Editing a minibinder against a SpoU-type tRNA/rRNA methyltransferase

The target is a tRNA/rRNA methyltransferase SpoU type domain-containing protein from Bacteria candidate phyla, and this sequence may be one domain of it: MEIHIVLDNIRSAFNVGSIFRSADGAGSVKKIYLCGITTQIDNPKLDKTALGATEMIPSEYYDTTMEAIEELKEKGIPMYSVELTPDAQNFQDIKYPEKIALIFGHEKRGVDEEILKKVDKTVYIPMRGKKESLNVANCASIMLYEITRE

The starting minibinder has 93 residues: SEEEVRAMKQEMREKHQQGREEAEEFLRESDDPADRAEVLSTFYDMEFVFLFFMELPDSANAAAAAILHDLFLALFQHLRDLMRELREAMARQ

Structure prediction before any mutation:
Amino acid sequence: MEIHIVLDNIRSAFNVGSIFRSADGAGSVKKIYLCGITTQIDNPKLDKTALGATEMIPSEYYDTTMEAIEELKEKGIPMYSVELTPDAQNFQDIKYPEKIALIFGHEKRGVDEEILKKVDKTVYIPMRGKKESLNVANCASIMLYEITRE
Amino acid sequence: SEEEVRAMKQEMREKHQQGREEAEEFLRESDDPADRAEVLSTFYDMEFVFLFFMELPDSANAAAAAILHDLFLALFQHLRDLMRELREAMARQ
């Protein structure tokens, strides 16, 4: 399994650090793409939640998410956004490819519409409990569980 | 192993109940709408992971389940740190 994680303009350093920690725990994440306003790994606020995972998982900063998308497309890596859209498929109804990029978006705006037009598939995680939207770090951990559970 | 998944579930049940009780106490102490919303949002994030995990069979892959267990523990600690920080800010007023 080869997993790439694209962070499309994630505001919260806490969420970014949590995603690194989940990626380290999954053991199959090859690279994290830190795009746009997403914090870079030199931010000390990450240390509180990442707990050293930024040293274990390769990452790279990109001024724009489109730059990361273009790199992944050139490598032939299928790109799936995790977003609740009308055309999204339930994340548990998917057989995931061996190489995959997962794209997670801004806490308020979601994944940018221009990016959604470029991805191969969009999947969603059904809501539970009293939340109307799922935290991006929760989305990442649940996706990593689903893809690696076999 | 199934024992590992059961142990994670039991720990998560205990901490979820503790987190609920502590969040309810914070809400009795604070009238600040922004602080209340932040605490509730954090608790509901933790609760979502808890509910998803509890639906997994005990036979679920323990290594994969550990990803979610670790996130839950981080959210639980974050909730407690948040409430502590907000209480300290209230005391300075």
């Amino acid at each position: 399994m080869e997993i790439h994680i694209v962070l499309d303009n994630i505001r919260s350093a806490f969420n970014v650090g949590s995603i690194f920690r989940s990626a380290d725990g999954a053991g199959s994440v090859k690279k994290i793409y830190l795009c746009g306003i997403t914090t870079q790994i030199d931010n000390p606020k990450l240390d509180k939640t990442a707990l050293g995972a930024t040293e274990m998982i390769p990452s790279e900063y990109y001024d724009t998410t489109m730059e990361a998308i273009e790199e992944l497309k050139e490598k032939g890596i299928p790109m799936y956004s995790v977003e609740l859209t009308p055309d999204a498929q339930n994340f548990q109804d998917i057989k995931y490819p061996e190489k995959i990029a997962l794209i997670f978006g801004h806490e308020k705006r979601g994944v940018d519409e221009e990016i959604l037009k470029k991805v191969d598939k969009t999947v969603y995680i059904p809501m539970r409990g009293k939340k109307e939207s799922l935290n991006v770090a929760n989305c990442a951990s649940i996706m990593l569980y689903e893809i690696t559970r076999e | 192993s199934e024992e590992e998944v059961r142990a994670m579930k039991q720990e998560m049940r205990e901490k979820h109940q503790q987190g609920r009780e502590e969040a309810e106490e914070f809400l009795r102490e604070s009238d600040d709408p922004a602080d209340r919303a932040e605490v509730l949002s954090t608790f509901y994030d933790m609760e979502f992971v808890f509910l998803f995990f509890m639906e997994l069979p005990d036979s679920a892959n323990a290594a994969a389940a550990a990803i979610l267990h670790d996130l839950f523990l981080a959210l639980f600690q974050h909730l407690r740190d948040l409430m502590r920080e907000l209480r300290e800010a209230m005391a300075r007023q």

The site is mostly helical. Target I142 and Y145, with F91 and L134 from loops, offer a largely nonpolar surface, while N135 and N138 form a polar patch. The site also includes target F14 and the positively charged R21, R128, K131 and R149. The binder meets these with helix 2, helix 3 and the loop between them.

All structures and binding changes here are computed, and none has been checked by experiment. Each design is compared with the reference, the best design so far, which at first is the starting sequence.

The first design changes D to L at position 45, in helix 2, and is predicted to bind far more weakly. The aspartate forms a salt bridge with target K131 and a hydrogen bond with N135. Leucine can make neither, and the model finds no reliable placement for this binder. The likely lesson is that this polar patch needs a polar partner.

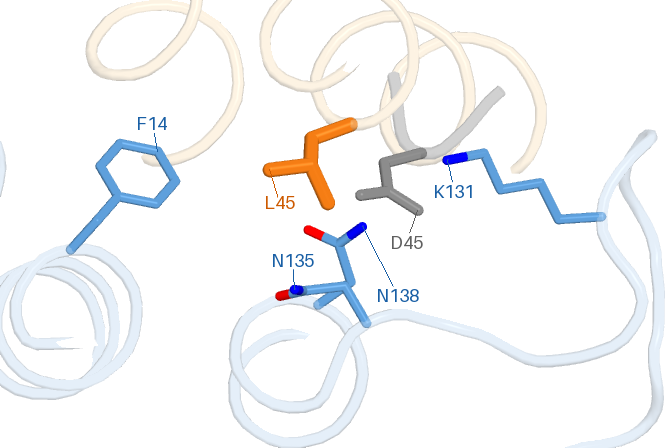
D to L at position 45, with the old side chain in gray, the new one in orange and target F14, K131, N135 and N138 in blue. Only one of the repeated predictions is pictured each time, with dashes for its possible hydrogen bonds; the description keeps to bonds found in a majority of the models.

E to L at position 55, in helix 2, is paired with D to W at position 70, in helix 3. Computed binding goes down sharply. In the reference, binder E55 forms a salt bridge with target R128, and binder D70 does so with target R21. Both edits remove a negative charge beside an arginine, but the resulting complex is too uncertain to show which matters more.

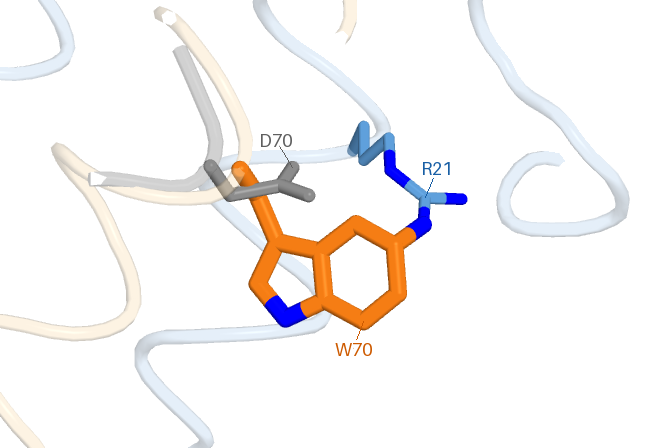
D to W at position 70, beside target R21.

Combining F to L at position 52, in helix 2, with L to F at position 56, in the following loop, is predicted to be very harmful. Binder F52 lies against target F91, R128, I142 and Y145, and binder L56 also rests on that tyrosine. No dependable binding mode emerges after the swap. A ring in the loop may be unable to replace one on the helix, though either edit could be responsible.

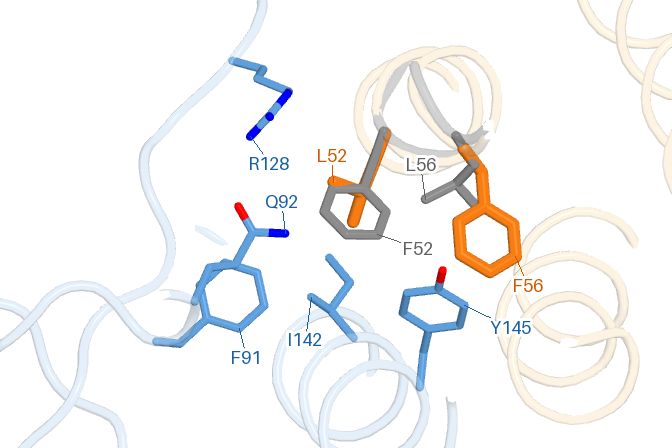
F to L at position 52 and L to F at position 56, laid onto the earlier design's pose near target F91, R128, I142 and Y145.

A design with F to E at position 48 and F to V at position 52, both in helix 2, comes out behind in the prediction. Binder F48 contacts target M127, R128, L134 and I142, whereas the glutamate touches L134 and G129 and hydrogen bonds to the latter's backbone. The valine reaches only target I142, and binder N61 loses its hydrogen bond to the backbone of target R149. Reduced nonpolar packing plausibly outweighs the new bond, but the edits cannot be judged separately.

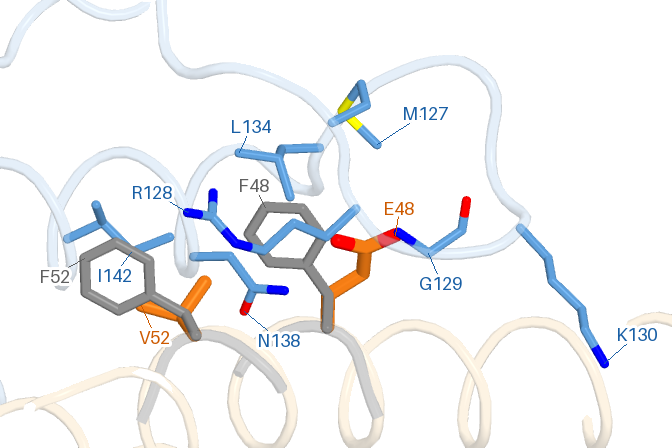
F to E at position 48 and F to V at position 52, with target M127, R128, G129, L134 and I142.

With E to D at position 55 and L to F at position 68, the binder is predicted to bind much more weakly. Binder L68, in helix 3, fits against target S141, I142 and Y145. Phenylalanine may crowd that spot, while aspartate shortens the reach toward target R128. These remain guesses, since the edited binder cannot be placed with confidence.

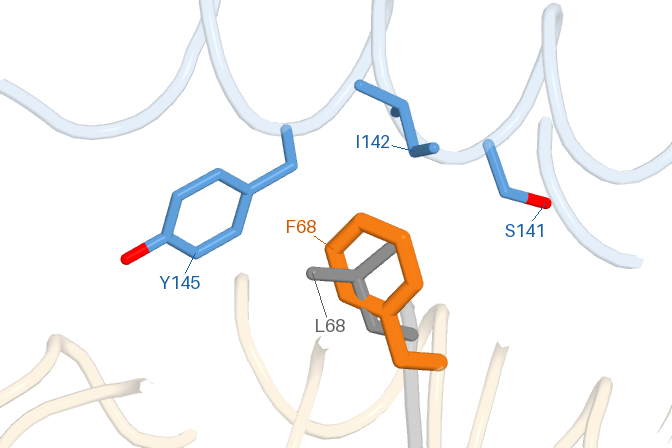
L to F at position 68, with target S141, I142 and Y145.

Changing A to S at position 65, in helix 3, is expected to reduce affinity. Either side chain only grazes target Y145. Nearby, binder I67 even gains contact with target G25 and a backbone hydrogen bond to S141, so the contacts do not explain the loss.

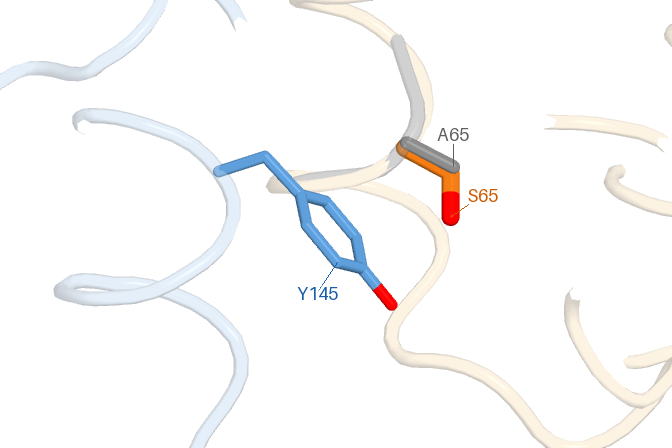
A to S at position 65, beside target Y145.

The next design carries A to E at position 37 and F to S at position 48, both in helix 2. It is predicted to bind more tightly and becomes the reference, with both edits kept. Position 37 has no lasting contact with the target before or after. At position 48, broad aromatic packing gives way to a hydrogen bond with target N138. A small residue may fit better beside the polar patch, or the added glutamate may suit the positively charged site from a distance. Neither edit can take the credit alone.

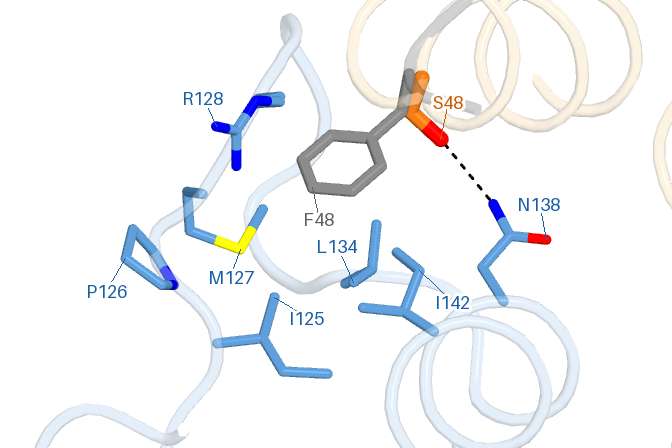
F to S at position 48, with target M127, R128, L134, N138 and I142.

After V to F at position 49, in helix 2, computed binding goes down steeply. Valine touches target N138, and the ring extends to S141 and I142 as well. However, binder F52 loses its packing against target Y145, and binder I67 parts from target S141 and L144. The ring seems to win its own contacts by pushing its neighbours off the target.

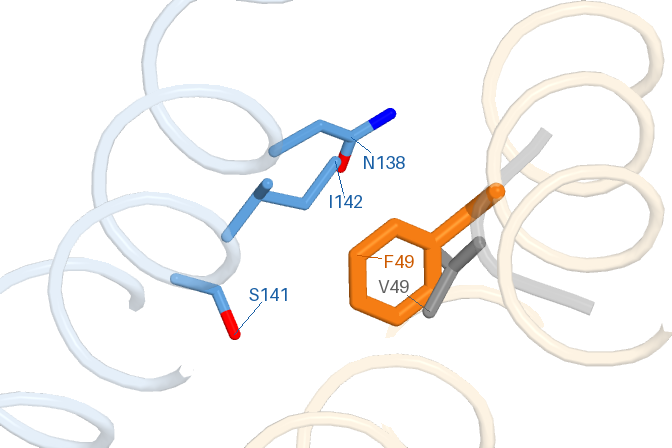
V to F at position 49, with target N138, S141 and I142.

V to L at position 49 comes out ahead in the prediction and joins the reference. The side chain's packing shifts from target N138 to the nonpolar I142, and binder L71 gains contact with target A137. Leucine is longer than valine but less bulky than phenylalanine, which probably lets it reach a hydrophobic partner without disturbing the surrounding fit.

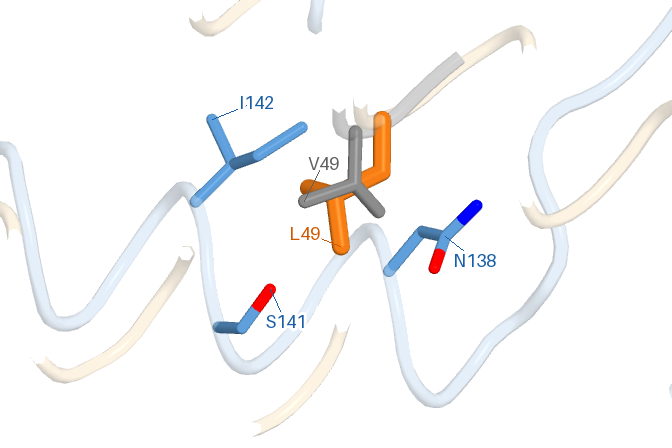
V to L at position 49, with target N138, S141 and I142.

Editing A to V at position 64, in helix 3, is predicted to be harmful. Alanine sits against target Y145 and R149, and valine adds T148. Meanwhile, binder N61 loses both its hydrogen bond and its packing with target R149, and binder F52 comes away from target Y145. The helix apparently lies too close here to accept a branched side chain.

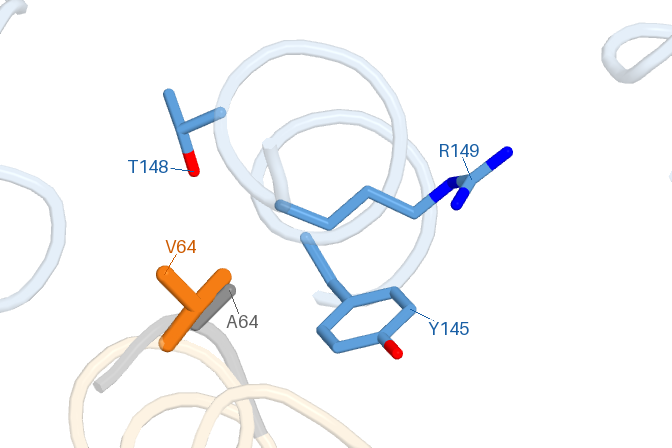
A to V at position 64, with target Y145, T148 and R149.

S to A at position 48 leaves computed binding about the same. In the current reference the serine only skims target R128, K131, L134 and N138, and alanine lightly touches the last two. The hydroxyl therefore seems dispensable. The reference keeps serine.

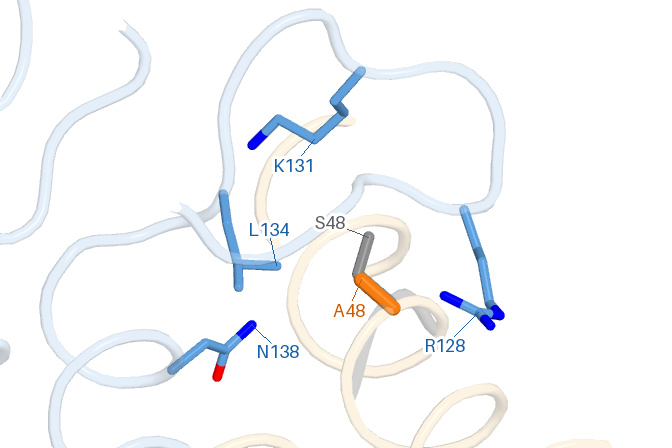
S to A at position 48, with target R128, K131, L134 and N138.

In the loop before helix 3, N to W at position 61 is expected to reduce affinity. Asparagine rests on target R149 and hydrogen bonds to its backbone. Tryptophan lies against target T148 and R149 without that bond, which suggests that extra surface does not repay the loss of a well-placed polar contact.

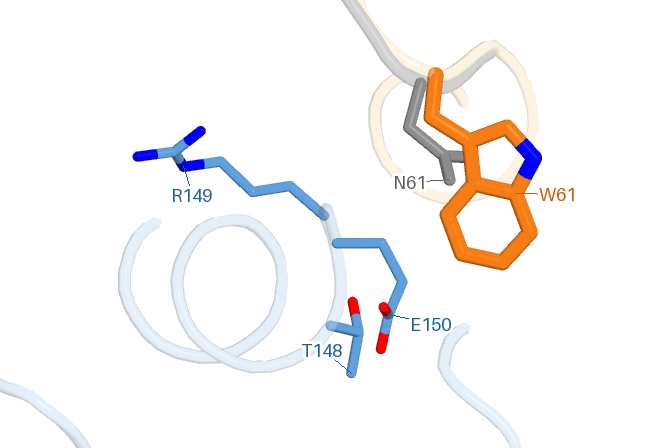
N to W at position 61, with target T148, R149 and E150.

The edit L to I at position 51, in helix 2, is predicted to be harmless but brings no gain, so leucine stays. Both isomers lean on target R128, whose long, flexible side chain can presumably accommodate either shape.

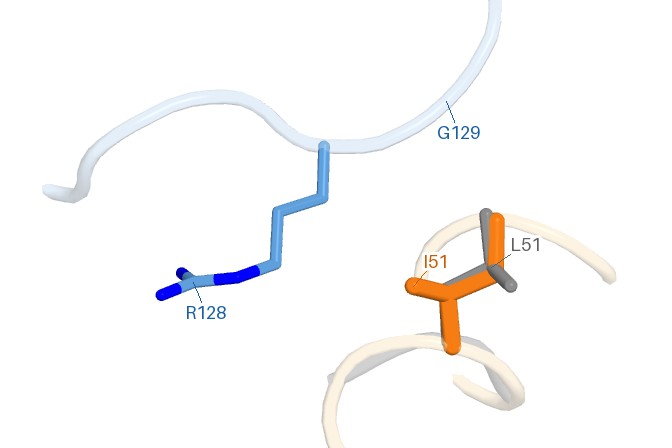
L to I at position 51, with target R128 and G129.

With L to W at position 75, in helix 3, computed binding goes up, and this design becomes the reference. Leucine contacts only target F14. Tryptophan keeps that contact, extends to target N135 and N138, and hydrogen bonds to N138. Binder S48 regains its own bond to that asparagine and binder A74 now meets target F14, although binder D45 loses its hydrogen bond to target N135. A broad ring bearing a hydrogen bond donor seems well suited to this boundary between aromatic and polar surface.

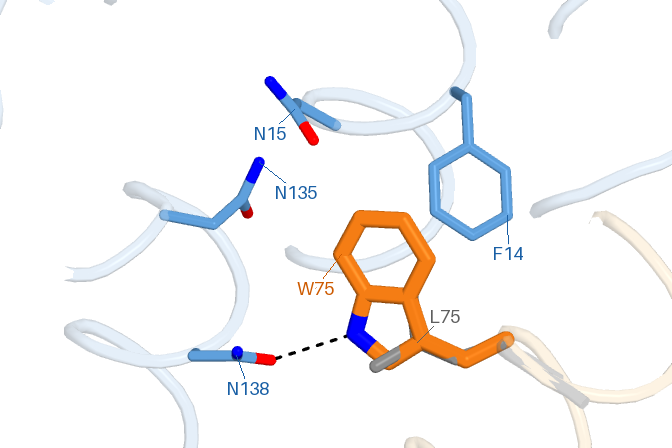
L to W at position 75, with target F14, N15, N135 and N138.

A design with L to F at position 51 comes out level in the prediction and is not carried forward. In this reference, leucine only brushes target R128 and G129, while phenylalanine settles against both. Closer contact with this target loop appears to add little.

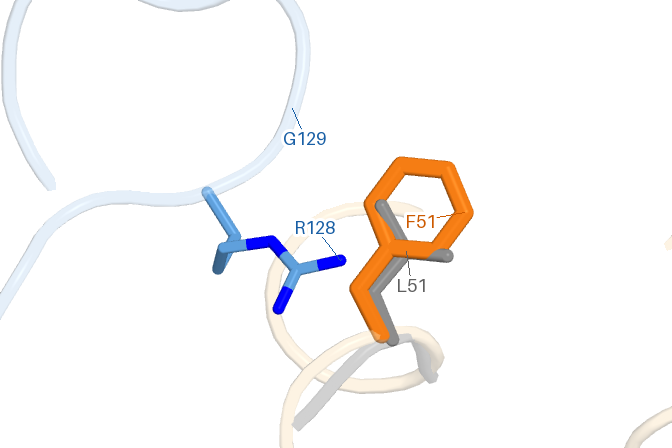
L to F at position 51, with target R128 and G129.

Changing E to S at position 55 is expected to leave affinity much as it is, and the reference stands. Serine gives up the salt bridge with target R128 and hardly reaches that residue. The ion pair may be worth little overall, as is common when water can solvate both charges.

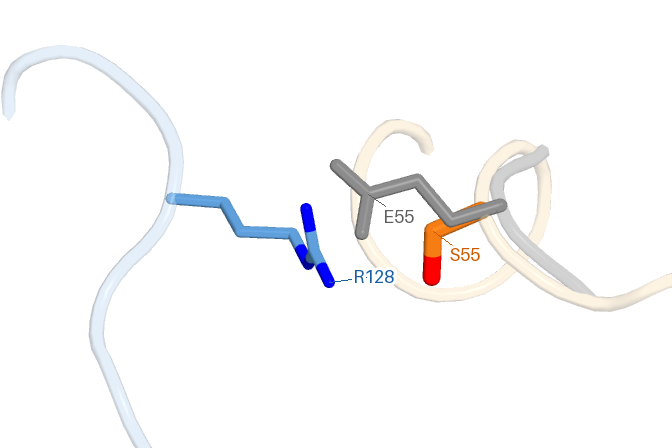
E to S at position 55, beside target R128.

E to G at position 55 is also predicted to be harmless, with no benefit, so glutamate is retained. Glycine loses the salt bridge and nearly all contact with target R128. This tolerance points to the edits at binder positions 70 and 68 as the likelier causes of the large predicted losses in the earlier pairs, though neither is tested alone.

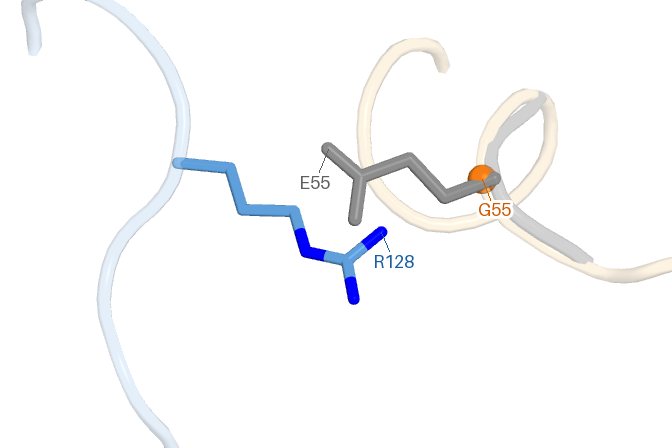
E to G at position 55, beside target R128.

For D to N at position 45, computed binding holds steady, and aspartate stays in the reference. Asparagine loses the salt bridge with target K131 but keeps the packing against N135 and the backbone hydrogen bond to N138. Set beside the leucine result, this suggests that polarity and shape matter more here than charge.

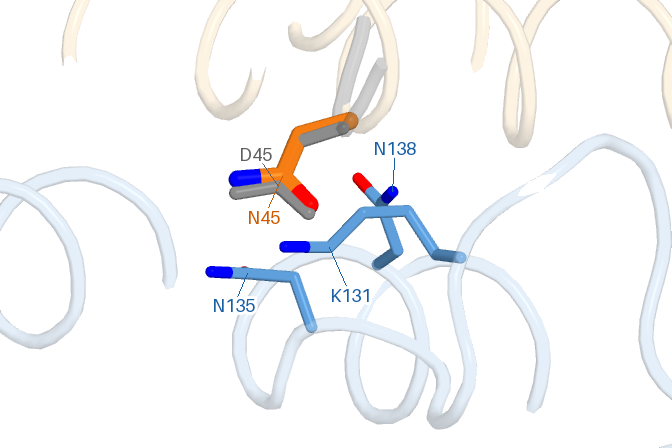
D to N at position 45, with target K131, N135 and N138.

The best design overall carries A to E at position 37, F to S at position 48, V to L at position 49 and L to W at position 75. It is predicted to bind far more tightly than the start, and its interface is modelled with confidence. Its sequence is: SEEEVRAMKQEMREKHQQGREEAEEFLRESDDPADREEVLSTFYDMESLFLFFMELPDSANAAAAAILHDLFLAWFQHLRDLMRELREAMARQ

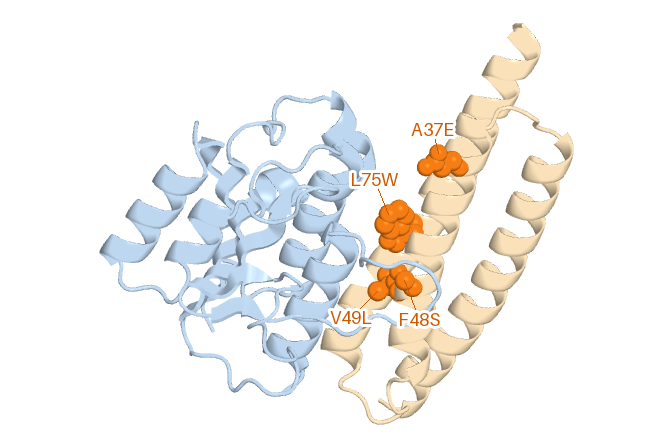
The whole final complex, with the target in pale blue, the binder in pale orange and the side chains that differ from the start as orange spheres.

Against this target, the predictions favor a closely fitted nonpolar centre. Binder L49, F52 and L68 cover the surface around target I142 and Y145, although the evidence for keeping F52 and L68 comes only from paired edits. The same caution applies to binder D70 opposite target R21. Around that centre, the predictions favor a binder with aspartate or asparagine at 45, asparagine at 61 for the backbone of target R149, and tryptophan at 75 to span target F14 and N138. Serine or alanine serves at binder position 48, at least alongside glutamate at 37, while positions 51 and 55 tolerate the single edits tried.

The predictions disfavor leucine at binder position 45, an aromatic ring at 49, tryptophan at 61, valine at 64 and, for unclear reasons, serine at 65. Added bulk is expected to help where it reaches a compatible surface, and to hurt where it costs neighbouring residues their packing.